Student: Here are the two sequences the discussion starts from.
Target, a stress-response A/B barrel domain-containing protein from Bacillota: MKHLIIVKFKENVWARESEASREMLADIREIFDRTQQIEGVHTVNIYENVTPRPNRHDLMIEMEMDPEALPVYDASAAHQEWKAKYGDAIQSKTIFDYE
Starting binder, an antibody Fv with a heavy chain (HC, the VH) and a light chain (LC, the VL): VH: QVQLVQSGAEVKKPGSSVKVSCKASGGTFKEYTISWVRQAPGQGLEWMGWILLGYGGTNYAQKFQGRVIITADESSNTAYMELNSLKSEDTAVYYCAKFARVKNEYSGRSSLVGLGIWGQGTMVTVSS VL: DIVLTQTPLSLPVSLGDQASISCRSSQSYVDSAGDIQVHWYLQKPGQSPKLLIYKVSNRLSGVPDRFSGSGSGTDFTLKISRVEAEDLGVYFCSQRDKKFRRTFGAGTKLELK

Predicted structure:
Amino acid sequence: MKHLIIVKFKENVWARESEASREMLADIREIFDRTQQIEGVHTVNIYENVTPRPNRHDLMIEMEMDPEALPVYDASAAHQEWKAKYGDAIQSKTIFDYE
Amino acid sequence: QVQLVQSGAEVKKPGSSVKVSCKASGGTFKEYTISWVRQAPGQGLEWMGWILLGYGGTNYAQKFQGRVIITADESSNTAYMELNSLKSEDTAVYYCAKFARVKNEYSGRSSLVGLGIWGQGTMVTVSS
Amino acid sequence: DIVLTQTPLSLPVSLGDQASISCRSSQSYVDSAGDIQVHWYLQKPGQSPKLLIYKVSNRLSGVPDRFSGSGSGTDFTLKISRVEAEDLGVYFCSQRDKKFRRTFGAGTKLELK
Repeated sequence: MKHLIIVKFKENVWARESEASREMLADIREIFDRTQQIEGVHTVNIYENVTPRPNRHDLMIEMEMDPEALPVYDASAAHQEWKAKYGDAIQSKTIFDYE
Repeated sequence: QVQLVQSGAEVKKPGSSVKVSCKASGGTFKEYTISWVRQAPGQGLEWMGWILLGYGGTNYAQKFQGRVIITADESSNTAYMELNSLKSEDTAVYYCAKFARVKNEYSGRSSLVGLGIWGQGTMVTVSS
Repeated sequence: DIVLTQTPLSLPVSLGDQASISCRSSQSYVDSAGDIQVHWYLQKPGQSPKLLIYKVSNRLSGVPDRFSGSGSGTDFTLKISRVEAEDLGVYFCSQRDKKFRRTFGAGTKLELK
């Protein structure tokens, strides 16, 4: 299963070229890299939106996992840290799961 | 390099409980899974359960559900296994263990595979 | 739970012999990455178990190349091409299921004739 987390940050939080956003992305990568310590989480990739046009989100986090790993990930410290650090900074989040 | 050091041997009476500790040193303690495996004298290995460190999510083998409690203390890097309502059949060496992490040379991705790092074992003897 | 049946339970050998240990699973399991979560351990006398082979056929770093694993479906095999004294002990197979629970085979004792 691919578990996709597609996020748009609130106004003035994300600017792809800014040093602050580069540091924020590095922190997000570190958090999600730790999810690979969860049995059944196979790969984690993060993609940035490159087209500065309307109706785009900022990041897509792609996790490949066994379906049974999703509740373990939901309960993980990495997931809780993601929510605690960035939950309030997110304007929109879409989850998309596919095979 | 991660090392797992367990508490010392214990002698217990039937009906009592035992709590074995497993202290992790080295590496990053967050997001570890610590498994507990026991071995009765002259017998095979029996997986009891695991705990995901940091958040404390647990998974128990069906045989031990309701009798085993696996916990952790992140501040001391220590996992615990408590087994209740002890019987003579619970006489065993109790191991804690951590997954091995291996890296695929072609993709650069890592995965958890088996129990690669083991504690020294804790003998628990249950006798009347 | 998955039941693993190892044969033989005792395998007497001379040093330099080839050894072959079978592990049969009550059900097959392949994870979403296409991997079979069957592993092999060696427990030497008075020691903790040691992981040798992961995901059927992959040697853990530091494991000699005289060890090889194979299999598919429900049938798995560990081979030692030339047994050395340090290889003596009890070999266990294990399998993880989709709920991240695991079981072990009963063990195969590799011992001198």
Residue numbers simply run in order along each chain. Where does this antibody sit?

Tutor: The HC lies mainly over target helix residues Arg34 to Gln37 and the stretch around Val72 to Ala78. The LC faces an acidic patch of target Glu39, Asp66 and Glu68, with target His42 nearby. Nothing here is measured: a model predicts each variant's structure, and the binding changes reflect how that model rates the interface.

Student: The first trial makes one substitution in CDR-H1, HC Glu31Asp. Glu31 pairs with target Arg34 and hydrogen-bonds to the backbone of target Ala78. What does the shorter acid do?

Tutor: It is predicted to bind more tightly, so Asp31 is carried forward. The salt bridge to target Arg34 survives, and Asp31 now hydrogen-bonds to the backbone of both target Ala77 and Ala78. Neighbouring HC Lys30 also gains a salt bridge with target Glu81. Probably the shorter side chain keeps the useful charge while fitting closer to the alanines.

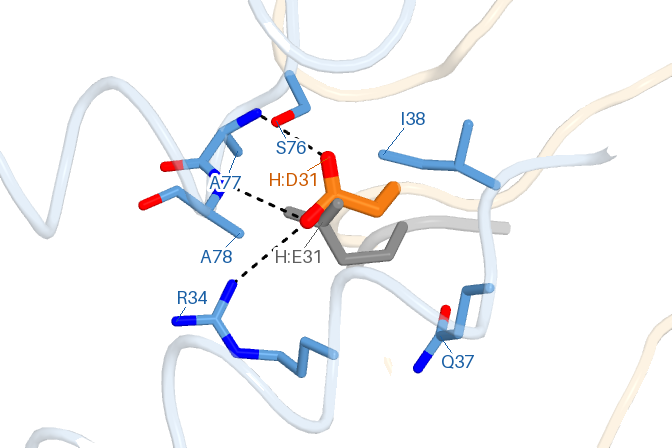
HC Glu31Asp, with the old side chain in gray, the new one in orange, and target residues Arg34, Gln37, Ala77 and Ala78 in blue. Only one of the repeated predictions is pictured each time, with dashes for its possible hydrogen bonds; the text goes by what most predictions agree on, which may be fewer bonds.

Student: Next is the LC, with Asp31Glu in CDR-L1. Asp31 sits close to target Asp66, a like charge. Does the longer acid matter?

Tutor: It is predicted to weaken binding, and the best design so far stays as it is. Glu31 has no steady contact with the target, and its neighbour LC Ser32 loses hydrogen bonds to target His42 and to the backbone of target Met65. LC Arg96 picks up a salt bridge with target Glu68, but that doesn't make up the difference. The extra length may disturb the loop around Ser32.

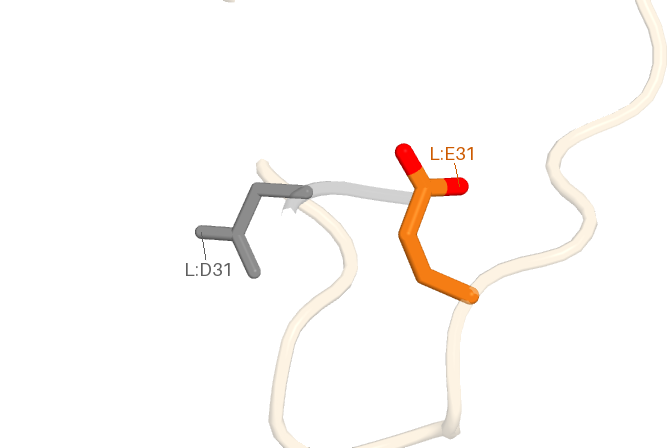
LC Asp31Glu, with the old binder laid onto the new pose and no target residue close enough to be drawn.

Student: The following trial pairs HC Phe29Ser in CDR-H1 with HC Gly57Pro in CDR-H2. Neither original residue has a steady target contact.

Tutor: Together they are predicted to be beneficial, and both are kept. Pro57 now rests against target Ala75, a small nonpolar match that could plausibly help. Ser29 still makes no steady contact, and HC Lys30 loses its salt bridge with target Glu81. The trial can't divide the credit between the two.

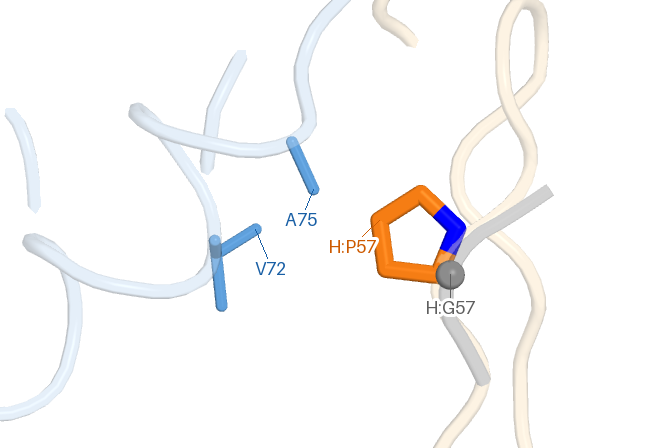
HC Gly57Pro beside target residues Val72 and Ala75.

Student: Now HC Arg101Gln in CDR-H3 comes with LC Lys99Val in CDR-L3. Arg101 only grazes target Gln36 and Gln37, and Lys99 has no steady contact.

Tutor: The predicted effect is neutral, so neither is carried forward. Gln101 forms a hydrogen bond with target Gln37, polar group to polar group, while Val99 stays out of contact. Giving up two positive charges is tolerated here, perhaps because neither was doing much at the interface.

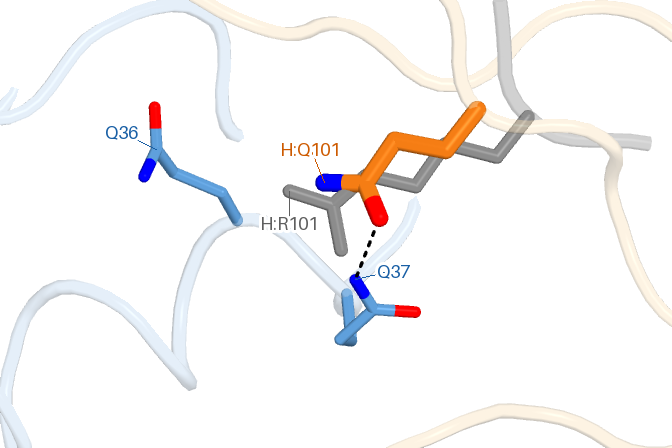
HC Arg101Gln beside target residues Gln36 and Gln37.

Student: The next pair is HC Lys30Met in CDR-H1 and LC Arg102Asn in CDR-L3. Lys30 lies against target Ala77, and Arg102 forms a salt bridge with target Glu39.

Tutor: This pair is predicted to be highly damaging, and the best design so far is unchanged. The model can't place the variant reliably, so its new contacts can't be read. Both substitutions remove a positive charge, and losing the partner of target Glu39 is a plausible part of the harm, but the two aren't separated.

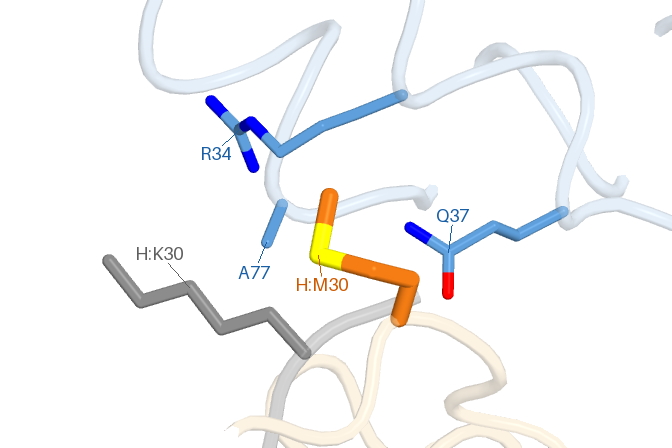
HC Lys30Met, with the variant laid onto the earlier design's pose, near target residues Arg34, Gln37 and Ala77.

Student: Then three HC substitutions arrive together: Tyr55Gly in CDR-H2, and Phe99Leu and Ser110Lys in CDR-H3. Tyr55 covers target Ala77 and Gln80, Phe99 touches target Glu39, and Ser110 is only marginally near target His42.

Tutor: The trio is predicted to strengthen binding, and all three are kept. The contacts don't readily explain it. Gly55 keeps only a faint touch on target Ala75, Leu99 still meets target Glu39, and Lys110 has no steady contact. HC Asp31 even gives up its salt bridge with target Arg34, gaining contact with target Ser76. At least in this company, the large Tyr55 ring seems dispensable.

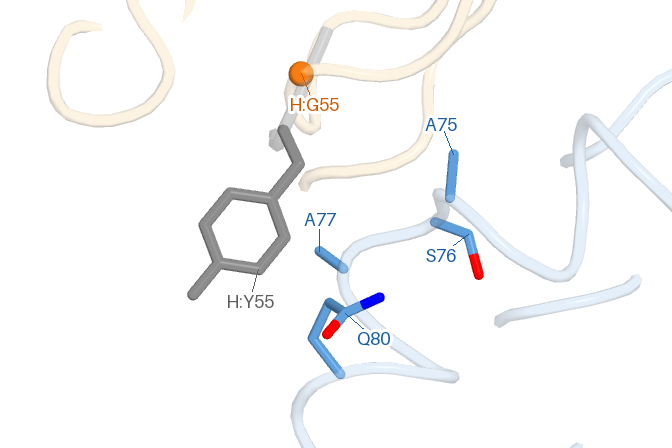
HC Tyr55Gly near target residues Ala75, Ser76, Ala77 and Gln80.

Student: Another HC trio follows: Tyr32Gly in CDR-H1, Leu52Trp in CDR-H2 and Arg101Gln in CDR-H3. Leu52 sits on target Ser76, while Tyr32 and Arg101 have only slight contacts.

Tutor: This one is predicted to bind more weakly, and nothing is carried forward. Trp52 shifts to target Ile38 and Val72, Gly32 loses touch with target Gln37, and Gln101 keeps only a light contact there. HC Asp31 regains its salt bridge with target Arg34, yet the result is still worse. A bulky Trp may crowd this spot, though the trial doesn't isolate it.

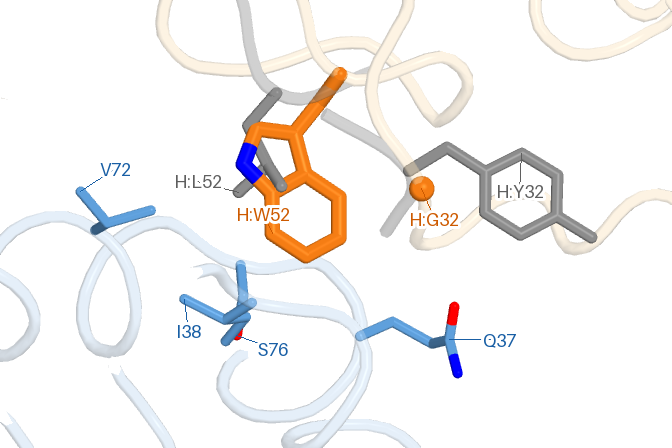
HC Leu52Trp and Tyr32Gly near target residues Gln37, Ile38, Val72 and Ser76.

Student: A single LC substitution is next, Leu60Phe in CDR-L2. Leu60 has no steady target contact.

Tutor: It makes no real difference to predicted binding, and Leu60 stays. Phe60 doesn't reach the target either, so an unchanged result is what one would expect.

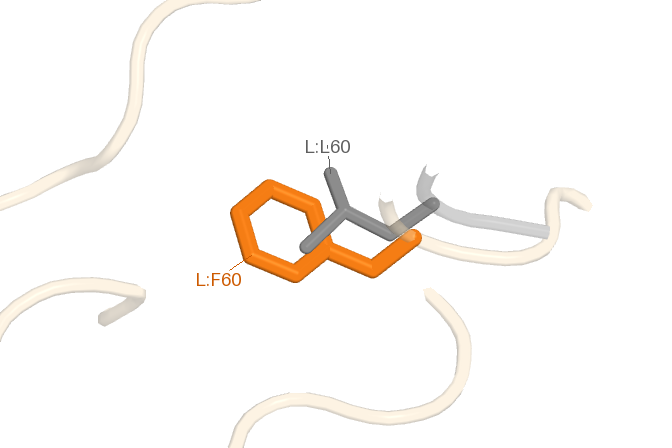
LC Leu60Phe, with no target residue close enough to be drawn.

Student: This trial combines HC Ser29Lys in CDR-H1, HC Arg109Trp in CDR-H3 and LC Asp31Thr in CDR-L1. Ser29 brushes target Arg34 and Gln37, Arg109 lies on target Thr43, and LC Asp31 is still near target Asp66.

Tutor: The predicted effect is strongly negative, so all three are dropped. Trp109 still covers target Thr43, and Lys29 grazes target Gln37. The visible loss is again at LC Ser32, whose hydrogen bonds to target His42 and the backbone of target Met65 disappear. That also happens with LC Asp31Glu, so LC Asp31 may help hold this loop, despite the like charge nearby.

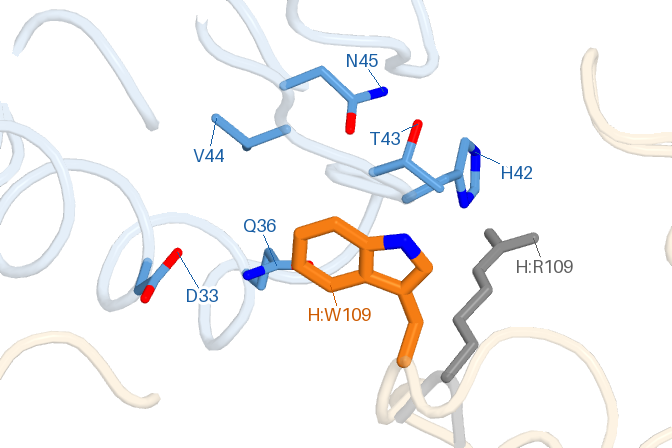
HC Arg109Trp near target residues Gln36, His42, Thr43 and Val44.

Student: Now HC Ser29Lys returns with HC Asp31Asn, also in CDR-H1, and LC Arg96Asp in CDR-L3. Arg96 forms salt bridges with target Glu39 and Asp66.

Tutor: The combination is predicted to be severely deleterious, and the best design so far stands. The variant has no dependable predicted pose, so there are no new contacts to compare. The likeliest problem is LC Asp96, which puts a negative charge where a positive one met two target acids, but the other changes may contribute.

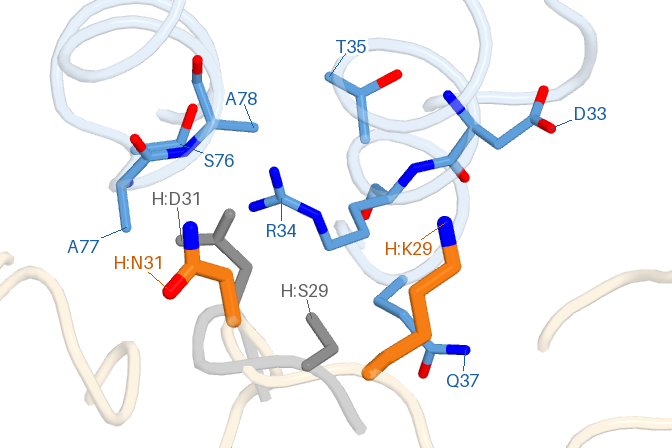
HC Asp31Asn and Ser29Lys, with the variant laid onto the earlier design's pose, near target residues Arg34, Gln37, Ala77 and Ala78.

Student: HC Arg101Gln and LC Lys99Val come back, this time with HC Thr28Ile in CDR-H1. Thr28 has no steady target contact.

Tutor: The three are predicted to be advantageous and all are carried forward. Gln101 again hydrogen-bonds to target Gln37, and Val99 lightly touches target Glu68. Ile28 makes no steady contact, but HC Lys30 now reaches target Arg34 and regains its salt bridge with target Glu81. The other two are neutral as a pair in an earlier background, which hints that Ile28 helps indirectly without proving it.

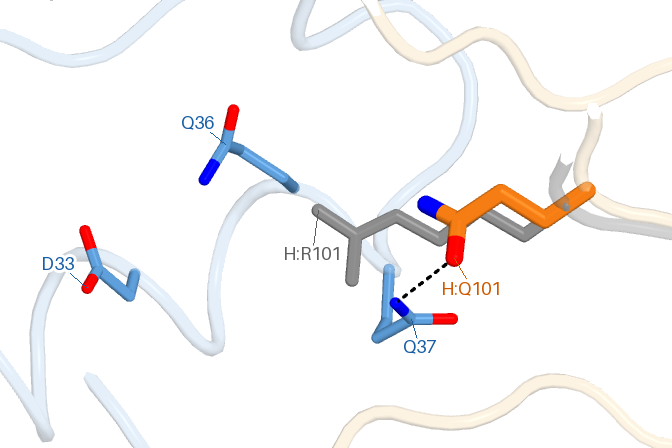
HC Arg101Gln near target residues Asp33, Gln36 and Gln37.

Student: Next come HC Gly54Phe and Pro57Tyr, both in CDR-H2, with LC Phe100His in CDR-L3. Pro57 sits on target Val72 and Ala75, and Phe100 spans target Glu39, Gly40, Glu68, Ala69 and Val72.

Tutor: Predicted binding falls sharply, and none is kept. The HC rings do add contact: Phe54 covers target Ala77, and Tyr57 extends to target Pro71. But His100 keeps only target Glu68 and Ala69 plus a new hydrogen bond to target Asp66, and HC Lys30 loses target Arg34 and Glu81. A smaller, more polar ring probably suits the Phe100 site less well, though the blame is shared.

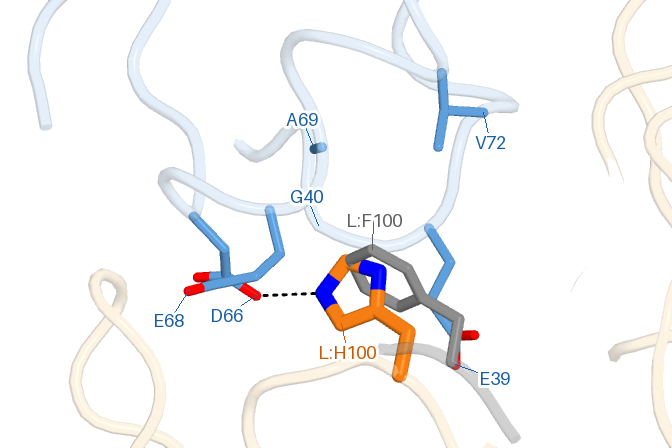
LC Phe100His near target residues Glu39, Asp66, Glu68, Ala69 and Val72.

Student: Here HC Asp31Thr is joined by LC Ser32Val in CDR-L1. Asp31 again bridges to target Arg34, and Ser32 hydrogen-bonds to target His42 and Asp66.

Tutor: This is predicted to be far weaker, so both are rejected. Thr31 still touches target Arg34 and Ala78 but has no charge for the salt bridge, and its backbone hydrogen bonds are gone. Val32 keeps only the hydrogen bond made by its own backbone to target Asp66. Both sites lose polar contacts, a likely reason for the drop.

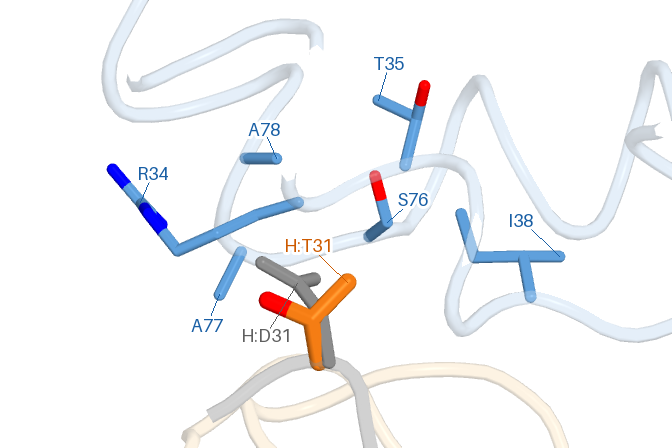
HC Asp31Thr near target residues Arg34, Ser76, Ala77 and Ala78.

Student: HC Asp31Asn appears again, now with HC Gly56Lys in CDR-H2. Gly56 only skims target Ala75.

Tutor: The pair is predicted to be very damaging, and the best design so far remains. Asn31 keeps its hydrogen bonds to the backbone of target Ala77 and Ala78 but loses the salt bridge to target Arg34, and Lys56 finds no steady contact. Losing the negative charge is a reasonable suspect, with Lys56 not excluded.

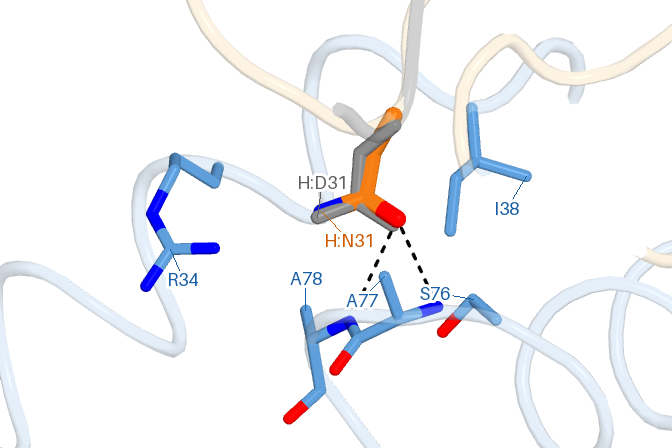
HC Asp31Asn, in the trial with Gly56Lys, near target residues Arg34, Ala77 and Ala78.

Student: And HC Asp31Asn with LC Ser32Gly?

Tutor: Predicted binding is much weaker again, and neither is adopted. Asn31 is left with only faint contacts, and Gly32, with no side chain to offer, retains just its backbone hydrogen bond to target Asp66. HC Lys30 also loses its salt bridge with target Glu81. The lost polar contacts on both chains fit the result.

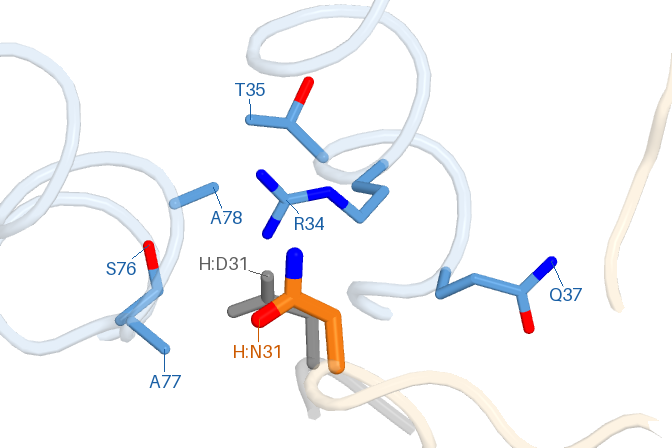
HC Asp31Asn, in the trial with LC Ser32Gly, near target residues Arg34, Gln37, Ala77 and Ala78.

Student: The next trial puts HC Asp31Gly together with LC Asp31Gln.

Tutor: It is predicted to be heavily deleterious, and both aspartates stay. HC Gly31 only skims target Gln37, so the salt bridge and backbone hydrogen bonds are lost. LC Gln31 makes no steady contact. HC Arg109 gains a hydrogen bond to target His42, which evidently doesn't compensate for the lost acid and whatever else changes.

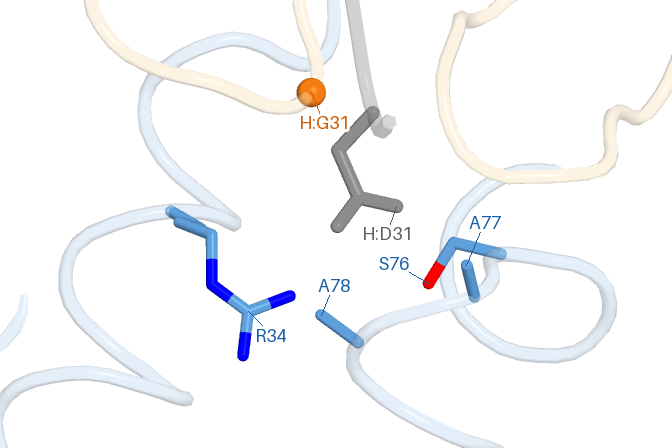
HC Asp31Gly near target residues Arg34, Ser76, Ala77 and Ala78.

Student: That is the last trial. Which design is the overall best?

Tutor: It is the one formed when HC Thr28Ile, HC Arg101Gln and LC Lys99Val join the earlier gains, and it is predicted to bind far more tightly than the start.
Final binder: VH: QVQLVQSGAEVKKPGSSVKVSCKASGGISKDYTISWVRQAPGQGLEWMGWILLGGGPTNYAQKFQGRVIITADESSNTAYMELNSLKSEDTAVYYCAKLAQVKNEYSGRKSLVGLGIWGQGTMVTVSS VL: DIVLTQTPLSLPVSLGDQASISCRSSQSYVDSAGDIQVHWYLQKPGQSPKLLIYKVSNRLSGVPDRFSGSGSGTDFTLKISRVEAEDLGVYFCSQRDKVFRRTFGAGTKLELK

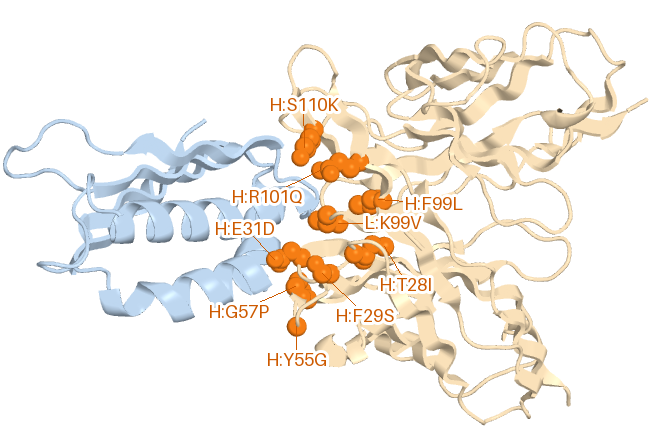
The whole final complex, with the target in pale blue, the binder in pale orange, and side chains that differ from the start as orange spheres.

Student: So what does this target want from a binder?

Tutor: The predictions favor a short acid at HC 31, facing target Arg34 and the backbone of target Ala77 and Ala78. Asp beats Glu there on its own; Asn, Thr and Gly all come with large losses, though always alongside other substitutions. The salt bridge isn't the whole story, since one improved design lacks it. Beside it, a positive HC Lys30 can meet target Glu81.

On the LC, the acidic patch favors positive side chains at 96 and 102, and a large nonpolar ring at 100; the evidence against replacing them comes only from combined trials. Small, polar Ser32 suits target His42 and Asp66, with the same caution. LC Asp31 is best left alone: Glu is worse by itself, and Thr and Gln appear only in poor combinations.

In CDR-H2, compact Pro57 suits target Val72 and Ala75, and extra aromatic bulk at 52, 54 or 57 hasn't paid off in any combination tried. HC 101 accepts Gln. What to avoid, then, is stripping charge or polarity from the central contacts, placing acids against the acidic patch, and assuming that more contact means better binding. Whether any of these designs really binds remains unknown.